# Side-chain requirements of a minibinder for an SRPBCC family protein

The surface that the binder covers on its target, an SRPBCC family protein from Bacteroidota, is largely hydrophobic. Strands and adjoining loops form one side of it, while helices bearing aliphatic, aromatic and a few charged side chains form the other.

Target sequence: MENLSSYESRIGKIRSGEEKIFNFVTDMRNFSRFLPGHTVENWEASADKCSFEVSPVGKSRISIVRKDPYNTVKYTGYGLNNTEFNLWVQLKELHANDTRVKLTIKADLNPGLKMLASKYIKDFLDKLVSGMEEFKDWDNTNC

Starting design, a helical minibinder of 63 residues: MSEKEKAYQKAFDSKDVEAVLKVALEFKDFPVFIGALILLFYSPEEREEFAKDLADFLREQLN

A model of the two together, with the target as the first chain:
């Protein structure tokens, strides 16, 4: 029996408008800003998708599969042969330049690995939210 | 025995927890995207902690 595991980040507070944040995160070319250059090989990207390689893990691909302007973006991550995870970015602007963000990952995890993986997925989501809270160039599209 | 079991035993015998992680990634005994997250976004100290946790988990399963 397959069980999808779901993980949510804490709620983050970003000092920018939801439209600016949405436009930035829906261009996958901006994702390269967060990748270490000497660890990643064969980076390729367009607005809706990217691919890259990390040894010894192999090739990874991430695609935007749904855009709901300006509050929700859904991404799918692909490993070697199969979909490995889905990621949602959810935004809610409360005031001008004051937006709440929540990230969700869903993945089909082996029950034996679920406890170990859950710790590191949750930690990663909180790391990502913290990075978004510190990021200041939401209207800058340079990589 | 098998190539996989020999590789794990060599890694465990080395007392190098990162060697165990490398074997697990090469044989796909761990979800690939999690391995990628660890390699891309975690500090050396955090990667060492993950490698230790993974080695303990796998050692229990391999007996």
């Amino acid at each position: 029996m397959e069980n999808l595991s779901s993980y949510e980040s804490r709620i983050g507070k970003i000092r920018s408008g939801e439209e600016k944040i949405f436009n930035f995160v829906t261009d996958m070319r901006n994702f390269s800003r967060f990748l270490p250059g000497h660890t990643v090989e064969n980076w390729e990207a367009s607005a809706d998708k990217c691919s890259f390689e990390v040894s010894p893990v192999g090739k990874s691909r991430i695609s935007i599969v749904r855009k709901d302007p300006y509050n929700t973006v859904k991404y799918t991550g692909y490993g070697l042969n199969n979909t490995e995870f889905n990621l949602w970015v959810q935004l809610k602007e409360l005031h001008a330049n004051d937006t709440r963000v929540k990230l969700t990952i869903k993945a089909d995890l082996n029950p034996g690995l679920k406890m170990l993986a859950s710790k590191y997925i949750k930690d990663f989501l909180d790391k990502l939210v913290s990075g978004m809270e510190e990021f200041k160039d939401w209207d800058n599209t340079n990589c | 025995m098998s190539e996989k079991e020999k590789a794990y035993q060599k890694a465990f015998d080395s007392k190098d927890v990162e060697a165990v992680l490398k074997v697990a990634l090469e044989f796909k005994d761990f979800p690939v995207f999690i391995g990628a997250l660890i390699l891309l976004f975690y500090s050396p100290e955090e990667r060492e902690e993950f490698a230790k946790d993974l080695a303990d988990f796998l050692r229990e399963q391999l007996n």

Every structure and binding effect described here is predicted by computation rather than measured.

In the starting design, the binder's third helix spans the site, setting Phe33 against target Phe85, Ala107 and Ile121, and Leu37 and Phe41 against target Phe124. Its second helix reaches target Val57, and its fourth runs along the target's helical side from Gly112 to Lys127. Each trial modifies the current lead, the best design so far, and its replacements are carried forward only if the variant becomes the new lead.

## The third helix and its flanks

Trial 1, D29Y/F33M/I34V, is expected to leave affinity about unchanged. Binder Met33 keeps the backbone hydrogen bond to target Glu84 but trades target Ala107, Leu109 and Ile121 for Ser60, Ile62 and Tyr78. Binder Tyr29 reaches target Asn110, whereas the shorter Val34 gives up close packing with target Ala117 and Ile121. Gains and losses may cancel, and the starting design remains the current lead.

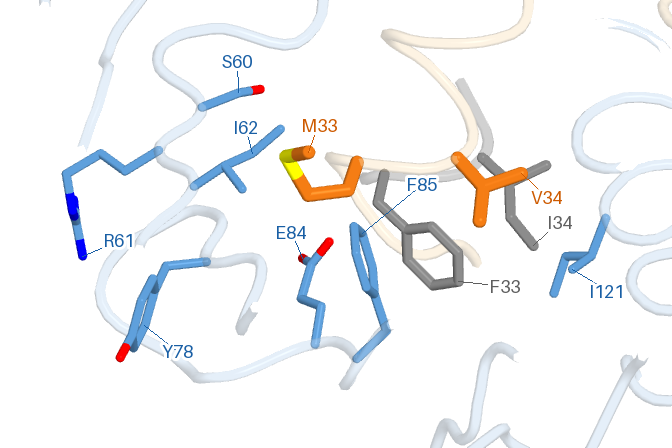
F33M and I34V near target Tyr78, Glu84, Phe85 and Ile121, with old side chains gray, new ones orange and target residues blue. In every panel, a dashed line is a polar contact in that particular model; a bond that most other predictions lack is treated as absent in the text.

Trial 2, I38V/Y42F/F57Y, gives what is expected to be a stronger binder and becomes the current lead. Without its hydroxyl, binder residue 42 loses its hydrogen bonds but lies against target Tyr120, Asp123, Phe124 and Lys127. Binder Tyr57 adds target Leu116 to its contacts, while Val38 withdraws from target Tyr120. Aromatic packing may matter more here than the lost bonds, although no single replacement can be credited.

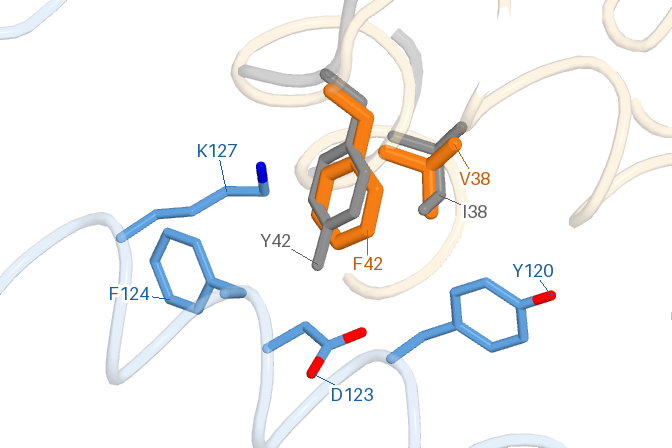
Y42F and I38V beside target Tyr120, Asp123, Phe124 and Lys127.

The calculation disfavors trial 3, G35V/L40Y. Binder Val35 meets target Val57, which glycine only grazes, and binder Tyr40 exchanges target Val40 for Pro36. Nearby, binder Leu39 loses target Val54, which suggests that the added bulk disturbs the seating of the helix.

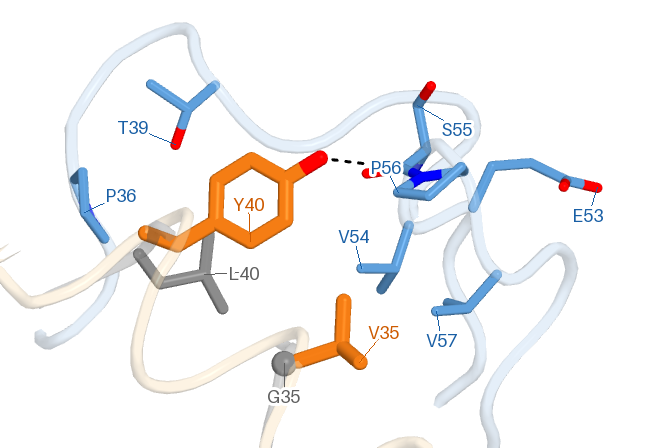
L40Y and G35V with target Pro36, Thr39, Val54 and Val57.

In trial 4, L37N/L39F/F42Y is expected to reduce affinity. Binder Asn37 still touches target Phe124, but offers the ring a polar amide in place of a hydrocarbon. Binder Phe39 shifts from target Val54 to Pro56 and Val57, and the restored Tyr42 regains a hydrogen bond to target Asp123 while losing Phe124. Poorer nonpolar cover of that ring is one plausible cost.

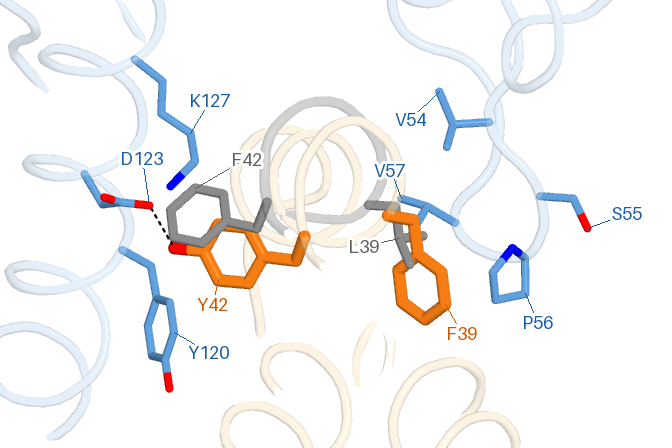
F42Y and L39F with target Val54, Pro56, Val57, Tyr120 and Asp123.

Trial 5, K22Y/L37H/E46D, is expected to hurt. Each new side chain keeps its predecessor's partner: binder Tyr22 touches target Pro56, His37 touches target Phe124, and Asp46 forms a salt bridge with target Lys127. Binder Phe42, however, loses target Asp123 and Phe124. That loss and the polarity of histidine may again leave the ring less well covered.

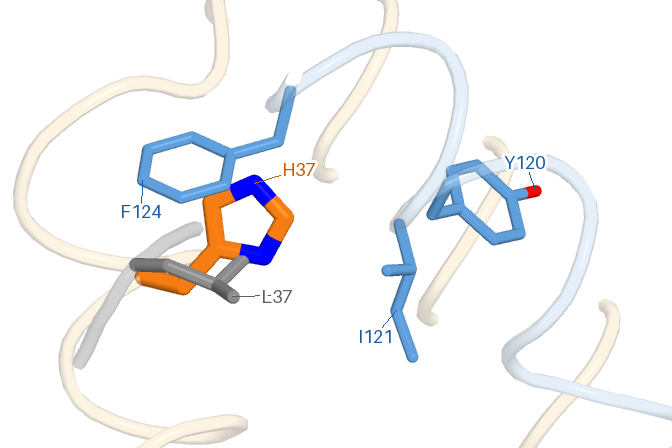
L37H beside target Tyr120, Ile121 and Phe124.

## The target's helical side and the strands opposite

Trial 6, E46F/Y57P, is strongly disfavored by the calculation. The variant cannot be placed reliably on the target, so only the old contacts offer an explanation. Binder Glu46 supplies the salt bridge to target Lys127, and binder Tyr57 covers target Gly112, Leu113 and Leu116. The replacements remove both that charge and that ring, and proline may also distort the fourth helix.

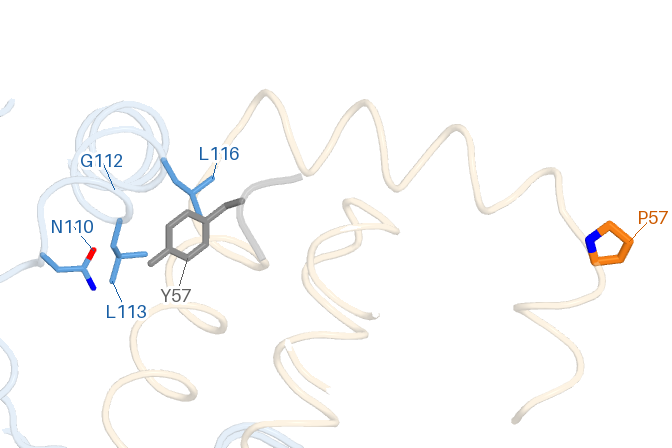
Y57P laid onto the earlier design's pose, near target Gly112, Leu113 and Leu116.

In trial 7, L25K/I34L is expected to enhance affinity greatly, and the variant becomes the current lead. Binder Leu34 reaches target Ala117 as well as Ile121, while binder Lys25 preserves the contact with target Val57, presumably through its methylene groups. Binder Val32 and Ala36 gain target Gly79 and Val54, respectively. Leucine's different branching may seat the helix better, and lysine may suit a partly exposed edge, but their contributions are not separated.

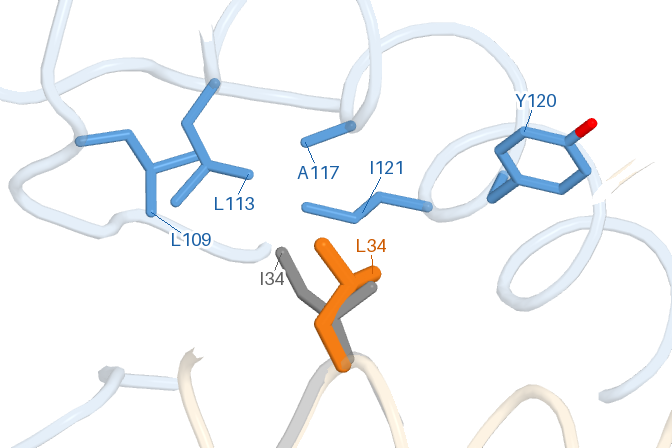
I34L among target Leu113, Ala117, Tyr120 and Ile121.

Trial 8, E18K/V32L, is neither favored nor disfavored by the calculation and is not retained. Binder Lys18 rests on target Pro56, as glutamate does. Binder Leu32 keeps target Val57 but loses Gly79 and the backbone hydrogen bond to Glu84. New contacts with target Leu109 and a salt bridge from binder Asp53 to target Lys119 may compensate.

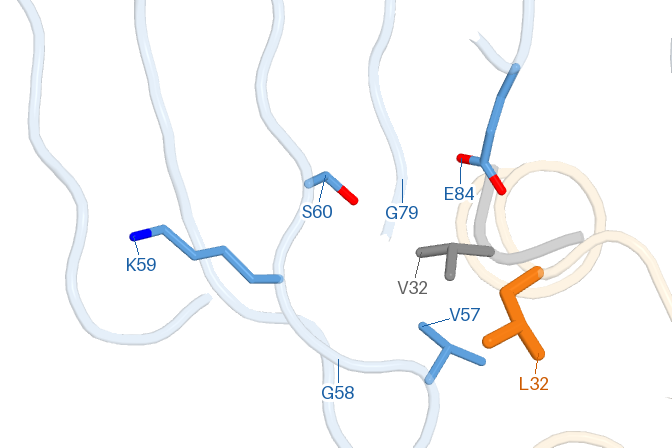
V32L near target Val57, Gly79 and Glu84.

Trial 9, E18K/G35A/L37I, is expected to bind about as well as the current lead, which stays in place. Binder Lys18 remains on target Pro56, Ala35 closes on target Val57, and Ile37 touches target Ile121 in addition to Phe124. Binder Val32 meanwhile loses target Gly79. The extra packing brings no net predicted gain, though a second aliphatic side chain appears tolerated at position 37.

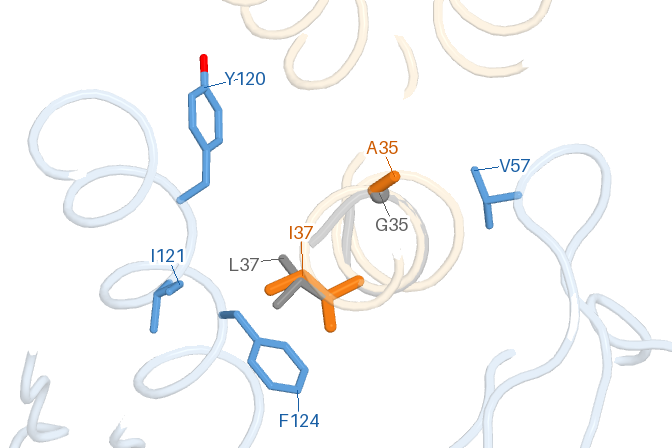
L37I and G35A with target Val57, Ile121 and Phe124.

## Around the target's aromatic side chains

Trial 10, L37A/F41N/E46Y, yields what is expected to be a much weaker binder, with no dependable model of the complex. In the current lead, binder Leu37 and Phe41 both cover target Phe124, and binder Glu46 pairs with target Lys127. Shrinking the first, making the second polar and neutralizing the third probably strips too much from one patch.

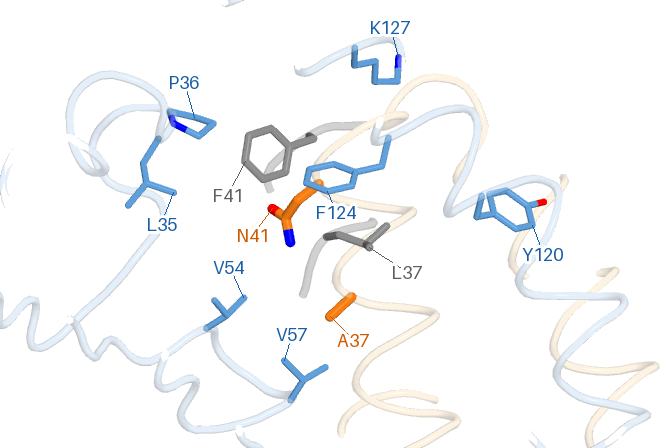
F41N and L37A laid onto the earlier design's pose, near target Pro36 and Phe124.

The calculation strongly disfavors trial 11, L40F/F50L. Binder Phe40 keeps leucine's partners and adds target Pro36. Binder Leu50 retains target Tyr120 but no longer reaches Leu116, a contact that binder Phe30 also loses. Uncovering target Leu116 may be costly, or a ring may fit poorly at binder position 40, as trial 3 also suggests.

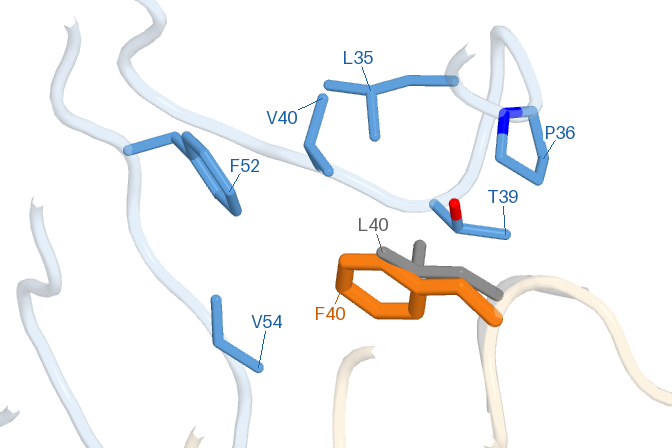
L40F among target Pro36, Thr39, Val40 and Val54.

In trial 12, E46I/D53S/L54Q is expected to reduce affinity sharply, and the bound arrangement is uncertain. Isoleucine cannot reproduce the salt bridge to target Lys127, and serine may be too short to make the hydrogen bond from binder Asp53 to target Tyr120. Binder Leu54 only brushes target Leu116, so glutamine there might instead unsettle the binder's own packing.

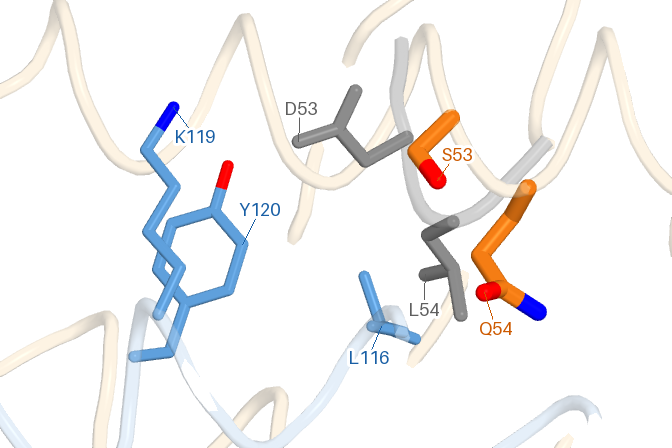
D53S and L54Q laid onto the earlier design's pose, beside target Leu116, Lys119 and Tyr120.

Trial 13, P31E/V32F/F50E, is expected to hurt severely and produces no trustworthy placement. In the current lead, binder Pro31 lies on target Leu113, and binder Phe50 on target Leu116 and Tyr120. Glutamates would bring charge to these mostly nonpolar surfaces, where shedding water is costly. Phenylalanine may also crowd the space that binder Val32 occupies by target Val57 and Gly79.

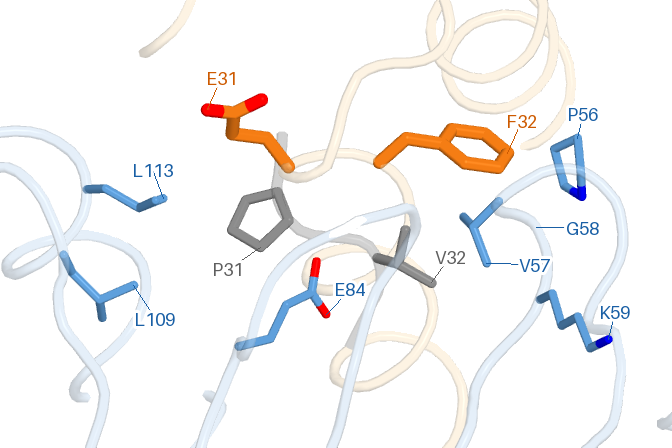
V32F and P31E laid onto the earlier design's pose, near target Val57, Glu84 and Leu113.

Trial 14, L39F/F50E, is expected to give a far weaker binder, and its contacts cannot be assigned with confidence. Glutamate again replaces the ring facing target Leu116 and Tyr120, while a bulkier side chain replaces binder Leu39 at target Val54. Both replacements occur in earlier disfavored variants, but neither is tested alone.

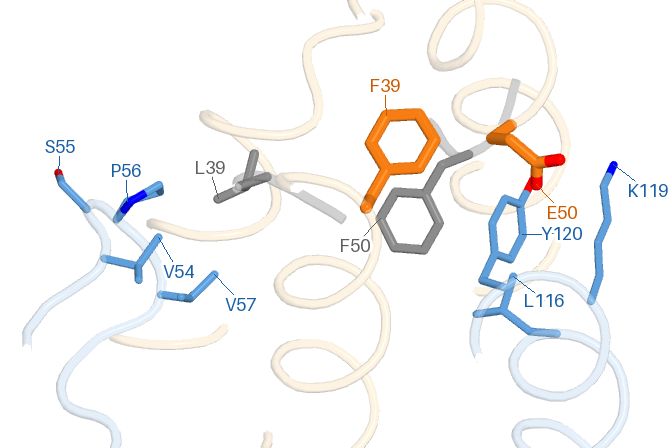
F50E and L39F laid onto the earlier design's pose, with target Val54, Val57, Leu116 and Tyr120.

## Across the site, from the target's Pro56 loop to its helices

Trial 15, K25L/L54W, is heavily disfavored by the calculation. The restored binder Leu25 still meets target Val57, and binder Trp54 engages target Leu113 and Leu116 more fully than leucine does. Yet binder Phe30, Leu34 and Ala36 lose target Leu116, Ile121 and Val54, respectively. The large indole may displace the third helix, or the reversal at position 25 may undo part of the gain from trial 7.

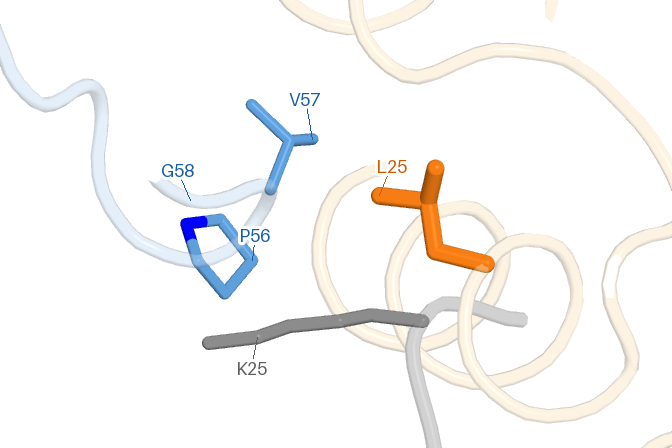
K25L beside target Pro56, Val57 and Gly58.

In trial 16, E18R/P31D/L37H is expected to reduce affinity greatly, leaving no reliable bound structure. Arginine replaces the glutamate at target Pro56, aspartate the proline at target Leu113, and histidine the leucine at target Phe124. The latter two put polar groups against hydrophobic partners, a possible cause consistent with trials 13 and 5.

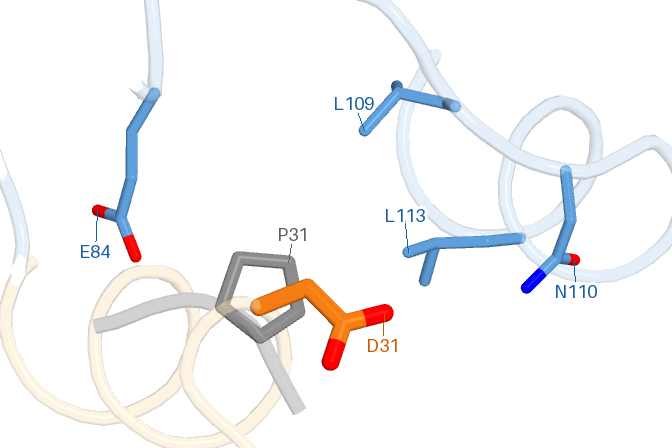
P31D laid onto the earlier design's pose, near target Glu84, Leu109 and Leu113.

Trial 17, A36G/E49Q/L54M, is expected to hurt greatly. Binder Gly36 lacks the methyl group that meets target Val54, and binder Gln49 gives up the salt bridge to target Lys119. Binder Met54, like leucine, only skims target Leu116. Beyond the lost contacts, glycine may destabilize the third helix, which could explain so large an effect from modest replacements.

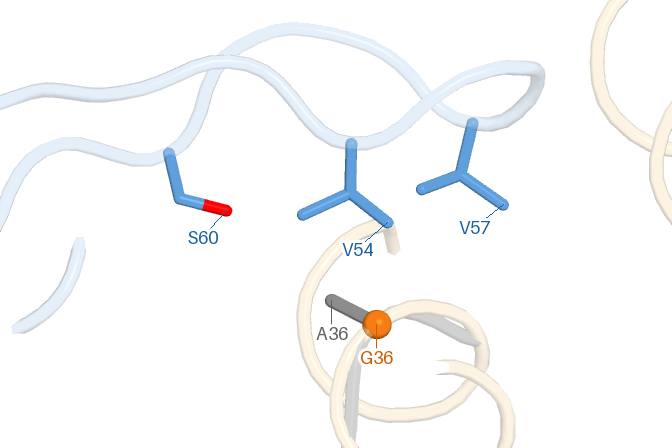
A36G near target Val54, Val57 and Ser60.

Trial 18, E18K/L21V/L37I, is favored by the calculation and becomes the current lead. Binder Lys18 and Val21 keep the contacts with target Pro56 and Val57, respectively, and binder Ile37 adds target Ile121 to Phe124. Binder Lys25 gains a hydrogen bond to the backbone of target Pro56, although binder Phe30 leaves target Leu113 and Leu116. Since the neutral trial 9 shares E18K/L37I, the difference lies in adding L21V or retaining Gly35. The smaller valine may let the second helix settle against the target's loop.

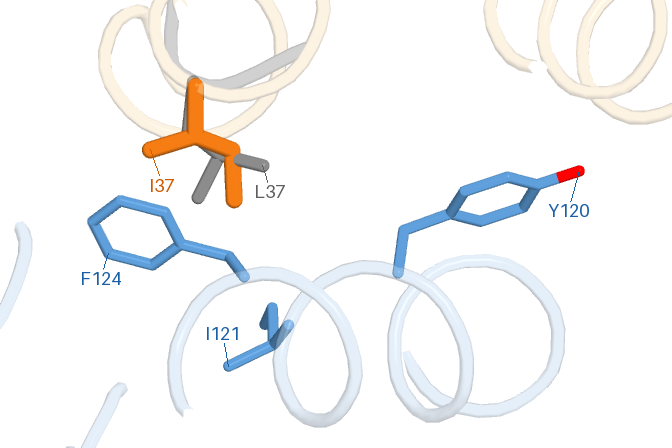
L37I beside target Tyr120, Ile121 and Phe124.

## The interface as a whole

The best design overall is that of trial 18, which is expected to be a much stronger binder than the starting design. It combines I38V/Y42F/F57Y, L25K/I34L and E18K/L21V/L37I.

Final sequence: MSEKEKAYQKAFDSKDVKAVVKVAKEFKDFPVFLGAIVLLFFSPEEREEFAKDLADYLREQLN

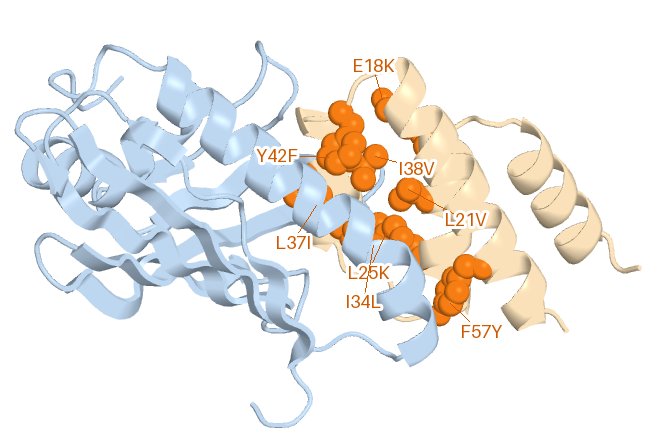
The whole final complex, with the target pale blue, the binder pale orange and side chains that differ from the start as orange spheres.

Because replacements come in groups, the preferences of single positions are inferences. At the center, the predictions favor a nonpolar, closely fitted third helix. Binder Phe33 lies against target Phe85, Leu34 against target Ala117, and Leu39 and Leu40 against target Val54. An aliphatic residue at binder position 37 joins Phe41 and Phe42 in covering target Phe124.

On the flanks, the predictions favor aromatic rings at binder positions 50 and 57, over target Tyr120, Leu116 and Leu113. Favored designs keep acidic residues at binder positions 46, 49 and 53, facing target Lys127, Lys119 and Tyr120, respectively. At the opposite edge, binder Val21 and Lys25 suit target Val57, with the lysine also bonding to the target's backbone.

The predictions disfavor combinations that put polar or charged residues at binder positions 31, 37, 41 or 50, add aromatic bulk at 39, 40 or 54, remove the salt bridges, or introduce glycine at 36 or proline at 57. What they favor for this target is continuous hydrophobic cover from side chains of the appropriate size, carried on intact helices and bordered by complementary charge.